Designing a minibinder against the antitoxin HicB

The binder covered a patch of HicB made of one helix face, a neighbouring strand and a few loops. Alanine, valine and methionine gave the helix a greasy centre, bordered by acidic side chains and an arginine. This HicB comes from Azospirillaceae, and the sequence shown may be a single domain of the protein.

Target sequence: MRFPITIEEDGGVYIASAPDLPGVYDQGDSIEEAVARLRDAAVVMIGEMIEDGDAIPDPSPVNSDRSILIPSLVWAKVLVYRAMRAKEWRRADLQRAMGVDKTVISRLLNVHHASRMDQIDQALAALGVDLDIRTAA

The starting design was an 86-residue minibinder that met this surface with its first and third helices.

Starting sequence: MSKKERRIRIYRLAFEVLMALRELARKGKDDKEDLKPIGLRFFSSNPELRDEKIRERFFRILLHMVKNGDPKLYKAVEEFKKEVSR

Co-folded model of the target and the binder:
Amino acid sequence: MRFPITIEEDGGVYIASAPDLPGVYDQGDSIEEAVARLRDAAVVMIGEMIEDGDAIPDPSPVNSDRSILIPSLVWAKVLVYRAMRAKEWRRADLQRAMGVDKTVISRLLNVHHASRMDQIDQALAALGVDLDIRTAA
Amino acid sequence: MSKKERRIRIYRLAFEVLMALRELARKGKDDKEDLKPIGLRFFSSNPELRDEKIRERFFRILLHMVKNGDPKLYKAVEEFKKEVSR
Repeated sequence: MRFPITIEEDGGVYIASAPDLPGVYDQGDSIEEAVARLRDAAVVMIGEMIEDGDAIPDPSPVNSDRSILIPSLVWAKVLVYRAMRAKEWRRADLQRAMGVDKTVISRLLNVHHASRMDQIDQALAALGVDLDIRTAA
Repeated sequence: MSKKERRIRIYRLAFEVLMALRELARKGKDDKEDLKPIGLRFFSSNPELRDEKIRERFFRILLHMVKNGDPKLYKAVEEFKKEVSR
């Protein structure tokens, strides 16, 4: 999933933001650094949205080379989370449906944890959601 | 203040602190003694950081922001977090 970004230069520092993710900013001493840091900042904000139980917005259309790509594993966790929200399931409901320890659920919903894809598949199956993976053209 | 507004506010505070810390680091001032006055000023100017939940969230966000960028800043932020939590 790609989010469009804006970059402004301020006194030799590049300030980057993602308008679709309110409050997400970072900076760099080059455009490349600012983009890389902003991608990490977007992951942090997505994690904080999940902790709040908030909706995660879809990005606006990307019309330029200035965008950030959300890591595939992070977005897979977003899809698990969205499926839970659609069913009004709490963490305990997913835990019960999967038959796993609560630590497994916490790791699945932690954007900073390197979860296995077979656990993501098990969570989506418990939620009755099929994952169809395609590459962008 | 809604949860969303508070999240955005806390994230903005972490970004503002990050901007100040990186500005000093560009001048070679990135050890604990150099960075502590900035930290104390931010806490004095933002009394909501007296609340333990808000403060824990602020540091969680800030630590993630510096994690891959500058290990000296990460260490200094960790040390400052311990000091203000006592």

All structures and binding effects described here were computed, not measured. A script chose the mutations, and each mutant was built on and compared with the baseline, the best design up to that point.

1. L18Q/M19H was predicted to destabilize the complex, and the baseline stayed. In the binder's first helix, Leu18 had only grazed the target, and glutamine did no more. His19 lay against the target's Gln27, whereas methionine had reached Ile15. The binder's Arg22 and Arg26 both lost hold of Gln27, and its Tyr11 lost a backbone hydrogen bond, so the cost may have come from unsettled neighbours.

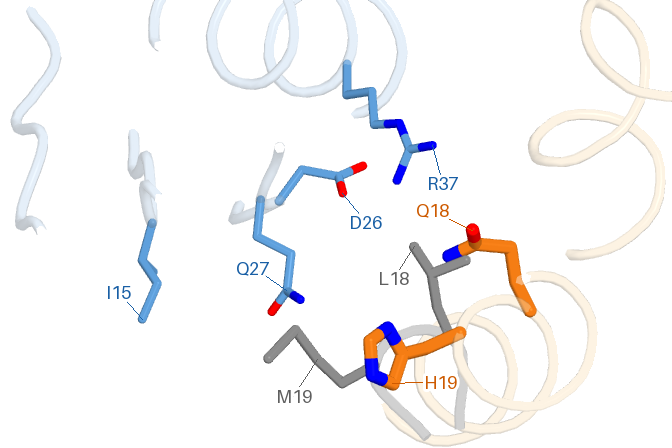
L18Q/M19H near the target's Ile15, Asp26, Gln27 and Arg37, with old side chains in gray, new ones in orange and target residues in blue. Each close-up shows one of several predicted models, with close polar atoms joined by dashes; the discussion ignores those that don't recur across predictions.

2. I8F/R57V/H64E was predicted to be strongly deleterious and was discarded. The binder's Ile8 had rested on the target's Pro22, its Arg57 had formed salt bridges with Glu48 and Asp52, and its His64 had hydrogen-bonded to His112. The mutant could not be placed reliably, so its contacts are unknown. Removing a positive charge and adding a negative one plausibly suited this acidic surface poorly.

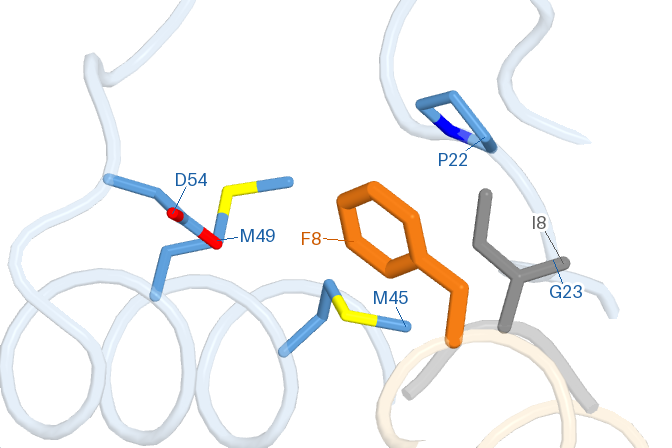
I8F beside the target's Pro22, Gly23, Met45, Met49 and Asp54.

3. I61V/M65Y, in the third helix, was predicted to diminish binding sharply, leaving the baseline in place. The binder's Ile61 had covered the target's Val44 and Glu48, but the shorter valine reached only Glu48. Tyr65 settled on the target's Ala41, replacing methionine's backbone hydrogen bond to Arg37. Less cover over Val44, or a bulky ring against the helix, could explain the result.

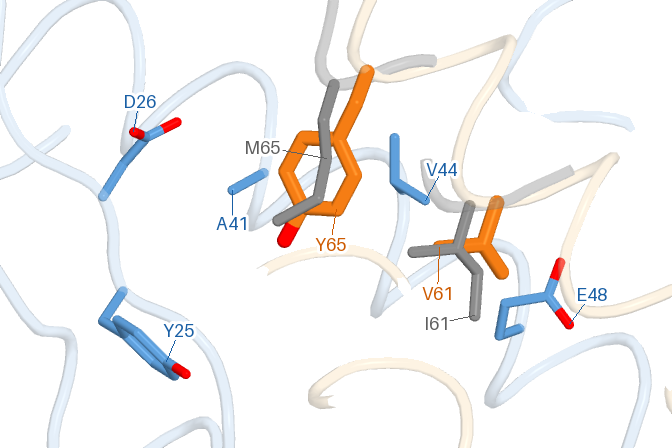
M65Y and I61V with the target's Tyr25, Asp26, Ala41, Val44 and Glu48.

4. I8L/R22N was predicted to destabilize the complex greatly and was dropped. The binder's Leu8 merely brushed the target's Pro22, where isoleucine had sat firmly. Its Arg22 had lain along the target's Gln27 and Arg37 and paired with Asp29 and Glu33, all of which the short, neutral asparagine gave up. The binder's Tyr11 also lost some packing, suggesting a looser fit along the first helix.

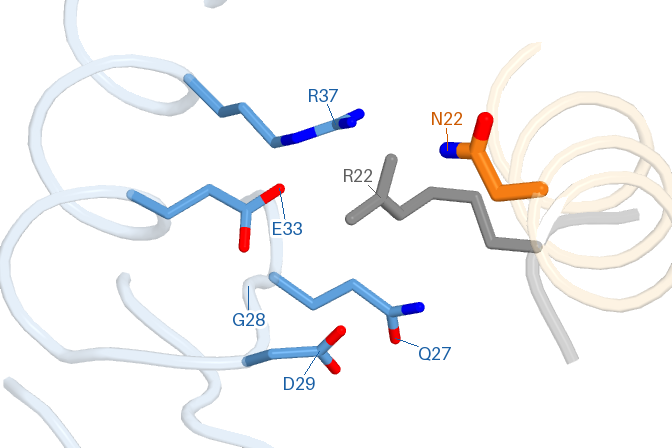
R22N near the target's Gln27, Gly28, Asp29, Glu33 and Arg37.

5. K4R/R26H was predicted to be neutral, so the baseline was kept. Binder position 4 only skimmed the target's Asp54 with either side chain. His26 lost arginine's hydrogen bond to the target's Gln27 and its salt bridge to Asp29, while the binder's Arg22 traded Glu33 for Asp26. The Arg26 contacts therefore looked dispensable, at least in this setting.

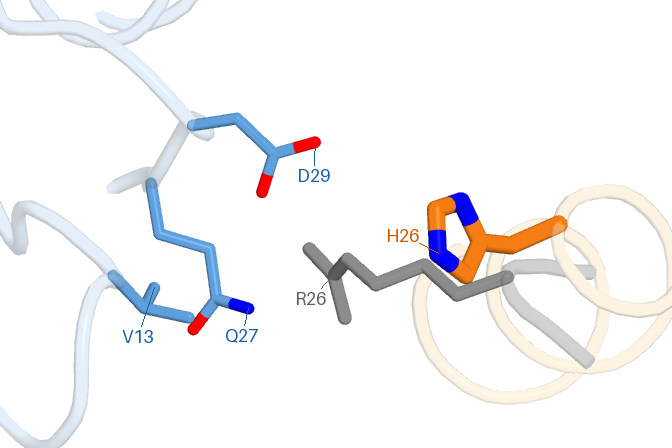
R26H beside the target's Val13, Gln27 and Asp29.

6. H64N/M65L was predicted to boost binding and became the new baseline. The binder's Asn64 kept the hydrogen bond to the target's His112, though it no longer lay on Val44. Leu65 packed against both Ala41 and Val44, putting a branched hydrocarbon on the nonpolar middle of the target helix. That is a plausible source of the gain, although neither mutation was tried alone. The binder's Arg22 again switched from the target's Glu33 to Asp26.

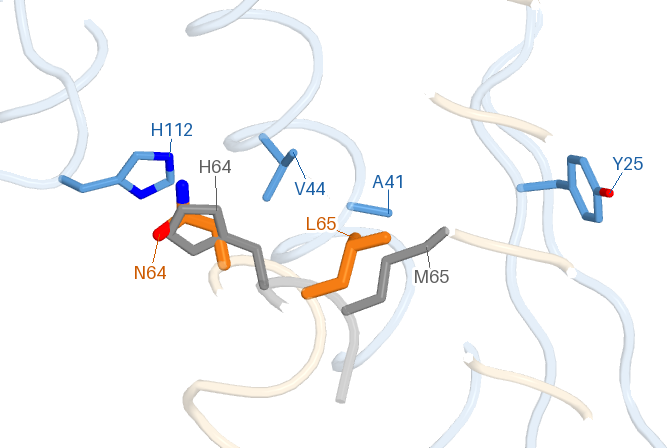
H64N and M65L with the target's Tyr25, Ala41, Val44 and His112.

7. R22H/R57L/I61L was predicted to be highly deleterious and was not kept. The binder's His22 made no lasting contact, losing the salt bridge to the target's Asp26. Leu57 could replace neither arginine's pairing with Glu48 and Asp52 nor its hydrogen bond to the Glu48 backbone. Leu61, like valine before it, held Glu48 but left Val44, hinting that isoleucine's shape mattered there.

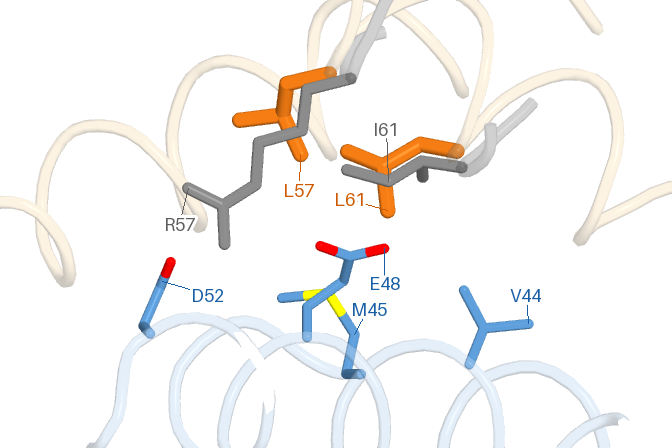
I61L and R57L facing the target's Val44, Met45, Glu48 and Asp52.

8. R7Q/F15G/R60Q was predicted to diminish binding severely, and the baseline held. The binder's Arg7 had stretched across the target's Met45, Glu48 and Met49 and paired with Asp52 and Asp54. Its Phe15 had covered Tyr25 and Asp26, and its Arg60 had paired with Glu48. No trustworthy arrangement emerged for the mutant. Lost charge, the missing ring and glycine's tendency to weaken helices may all have contributed.

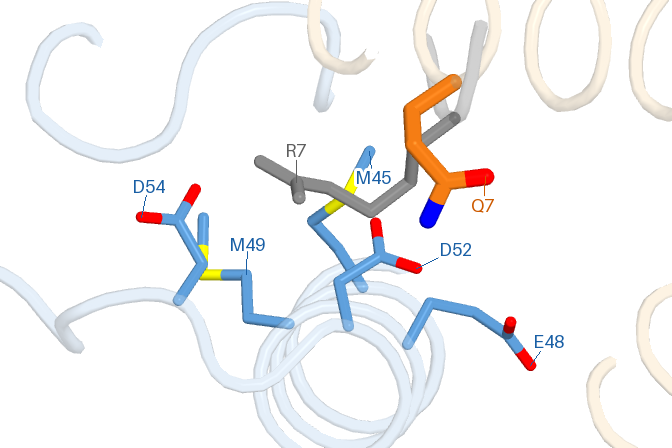
R7Q, laid onto the baseline's pose, with the target's Met45, Glu48, Met49, Asp52 and Asp54.

9. I8E/M19A/F43Y was predicted to stabilize the complex, and all three mutations were carried forward. The binder's Glu8 lay against the target's Gly23 as well as Pro22, which isoleucine had already covered. Glutamate can rest its methylenes on a loop while leaving its charge in water. Ala19 gave up methionine's contact with the target's Gln27, and position 43, in the second helix, stayed off the interface. These small changes do not clearly explain the gain.

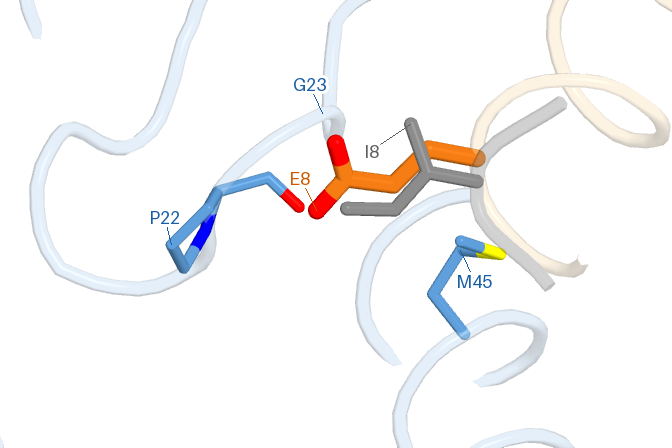
I8E against the target's Pro22, Gly23 and Met45.

10. R22K/R26M/K67L was predicted to destabilize the complex markedly and was set aside. The binder's Lys22 lost the salt bridge to the target's Asp26 but stayed near the like charge of Arg37, so a positive charge alone apparently did not replace arginine. Met26 lost the pairing with the target's Asp29, and Leu67 lost lysine's hydrogen bond to His112. The binder's Asn68 also stopped hydrogen-bonding to Asp40, and a new salt bridge from its Asp70 to Arg37 evidently did not compensate.

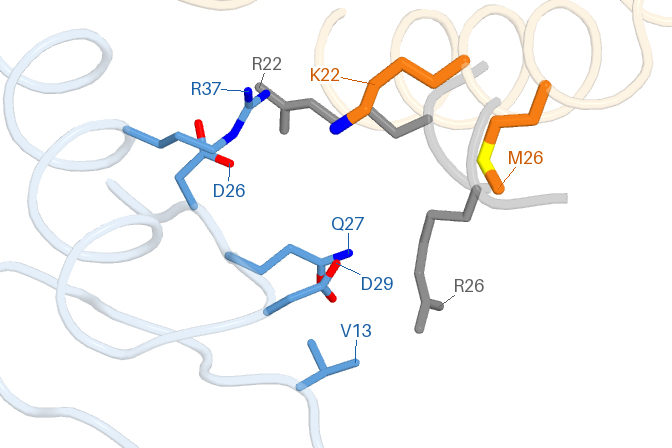
R22K and R26M near the target's Val13, Asp26, Gln27, Asp29 and Arg37.

11. F15L/R22S was predicted to be strongly deleterious, so the baseline remained. The binder's Phe15 had spanned Tyr25, Asp26 and Gln27 on the target strand, whereas leucine reached only Tyr25. Ser22 made no steady contact. Both mutations withdrew side chains from the same strand, probably leaving it poorly covered even though the binder's Arg12 came to rest on Tyr25.

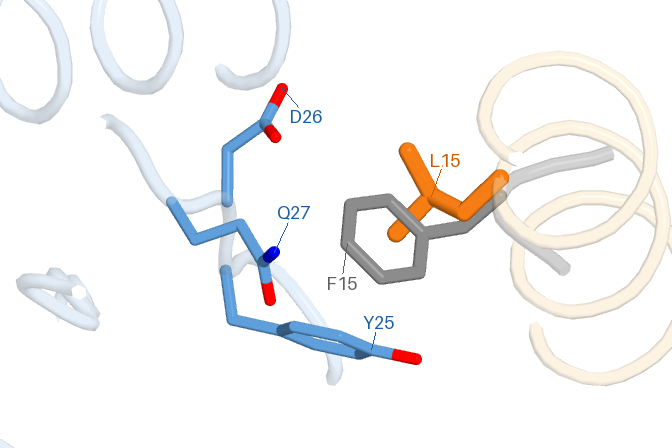
F15L over the target's Tyr25, Asp26 and Gln27.

12. K3A/F15H was predicted to diminish binding and was not adopted. The binder's Ala3 lost most of lysine's contact with the target's Asp52. His15 stayed on Tyr25 and Asp26 and added a hydrogen bond to the Tyr25 backbone, but no longer reached Gln27. Meanwhile the binder's Tyr11 moved its own hydrogen bond from that backbone to Ala41. The smaller, polar ring may thus have displaced an existing bond while covering less strand.

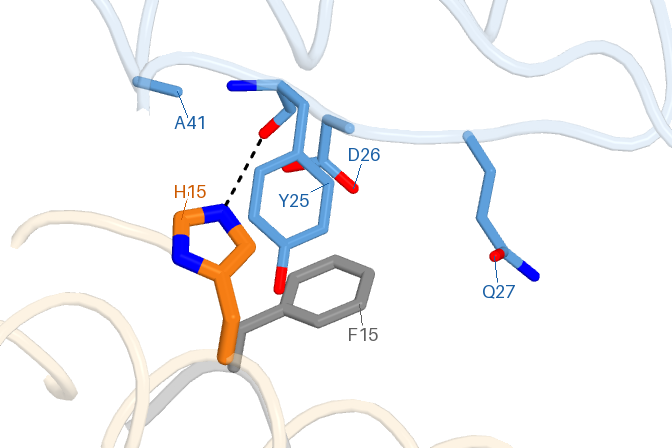
F15H with the target's Tyr25, Asp26, Gln27 and Ala41.

13. R7M/N64M was predicted to destabilize the complex substantially, and the baseline was unchanged. The binder's Met7 preserved the packing on the target's Met45, Glu48 and Met49 but could not pair with Asp52 and Asp54. Met64 likewise still touched the target's His112 without hydrogen-bonding to it. With packing retained at both sites, the lost polar interactions were the likely cause, though their shares cannot be separated.

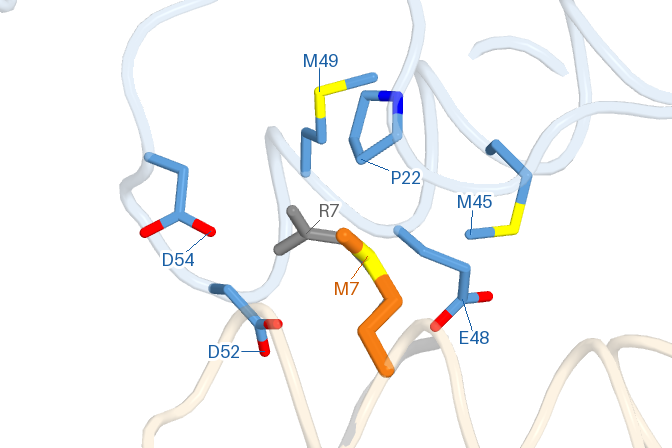
R7M among the target's Pro22, Met45, Glu48, Met49, Asp52 and Asp54.

14. R22Y/P37E/F80L was predicted to be deleterious and was left behind. The binder's Tyr22 lay on the target's Gln27 and Arg37 and hydrogen-bonded to the latter, but gave up the Asp26 salt bridge. The penalty was milder than in the other mutants at position 22, perhaps because tyrosine stayed engaged. Binder positions 37 and 80 were off the interface, and any effect they had on the fold cannot be read from the contacts.

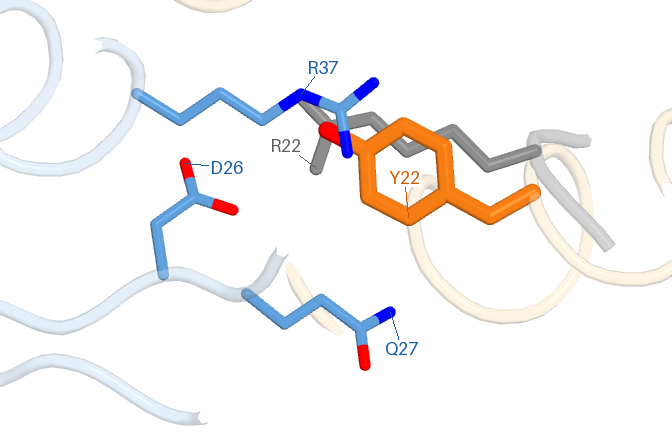
R22Y beside the target's Asp26, Gln27 and Arg37.

15. E8R/R57L/K82R was predicted to diminish binding, and the baseline was retained. The binder's Arg8 gained a hydrogen bond to the backbone of the target's Pro22 but left Gly23. Leu57 leaned on the target's Glu48 without arginine's backbone hydrogen bond or its salt bridges to Glu48 and Asp52, probably a poor exchange beside acidic residues. Position 82, in the fourth helix, stayed clear of the target.

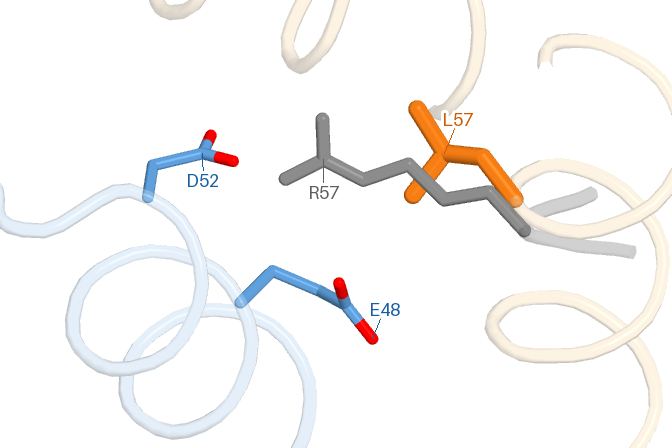
R57L next to the target's Glu48 and Asp52.

16. R26N/R57N was predicted to destabilize the complex and was not kept. The binder's Asn26 lost the salt bridge to the target's Asp29, while Asn57 hardly reached Glu48 and no longer paired with Asp52. Its Asn68 also lost the hydrogen bond to Asp40. Since Arg26 had been replaced earlier with no predicted net cost, position 57 was the likelier cause.

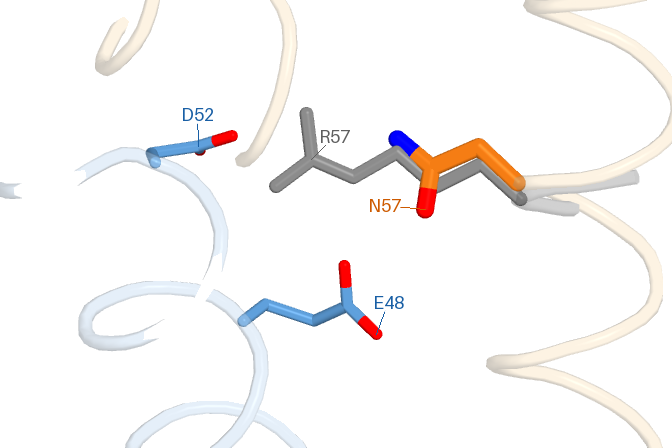
R57N near the target's Glu48 and Asp52.

The best design overall was mutant 9, which carried I8E/M19A/F43Y/H64N/M65L relative to the start. It was predicted to bind far better than the starting design, and its interface was modelled with confidence.

Final sequence: MSKKERRERIYRLAFEVLAALRELARKGKDDKEDLKPIGLRFYSSNPELRDEKIRERFFRILLNLVKNGDPKLYKAVEEFKKEVSR

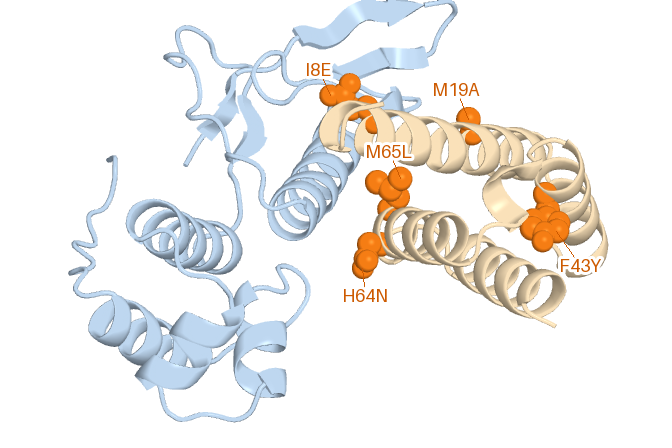
The final complex, with the target in pale blue, the binder in pale orange and side chains that differ from the start as orange spheres.

Because mutations always came in groups, the preferences at single positions are inferences. The predictions favor a binder that meets the target's acidic Glu48, Asp52 and Asp54 with long, positive side chains, namely Arg7, Arg57 and, on thinner evidence, Arg60. Over the target's Ala41, Val44 and Met45 they favor close nonpolar packing from the binder's Tyr11, Ile61 and Leu65. Along the target strand they favor a broad aromatic ring at binder position 15 and an arginine at 22 that reaches Asp26. Near the target's His112 and Asp40 they favor hydrogen-bonding side chains, here the binder's Asn64, Lys67 and Asn68.

The modelled interface had room for change at binder positions 4, 19 and 26, and it accepted glutamate at 8. The predictions argue against neutralizing Arg7 or Arg57, replacing Arg22 even with lysine, shrinking Phe15, reshaping Ile61, or trading polar contacts with the target's His112 for purely greasy ones.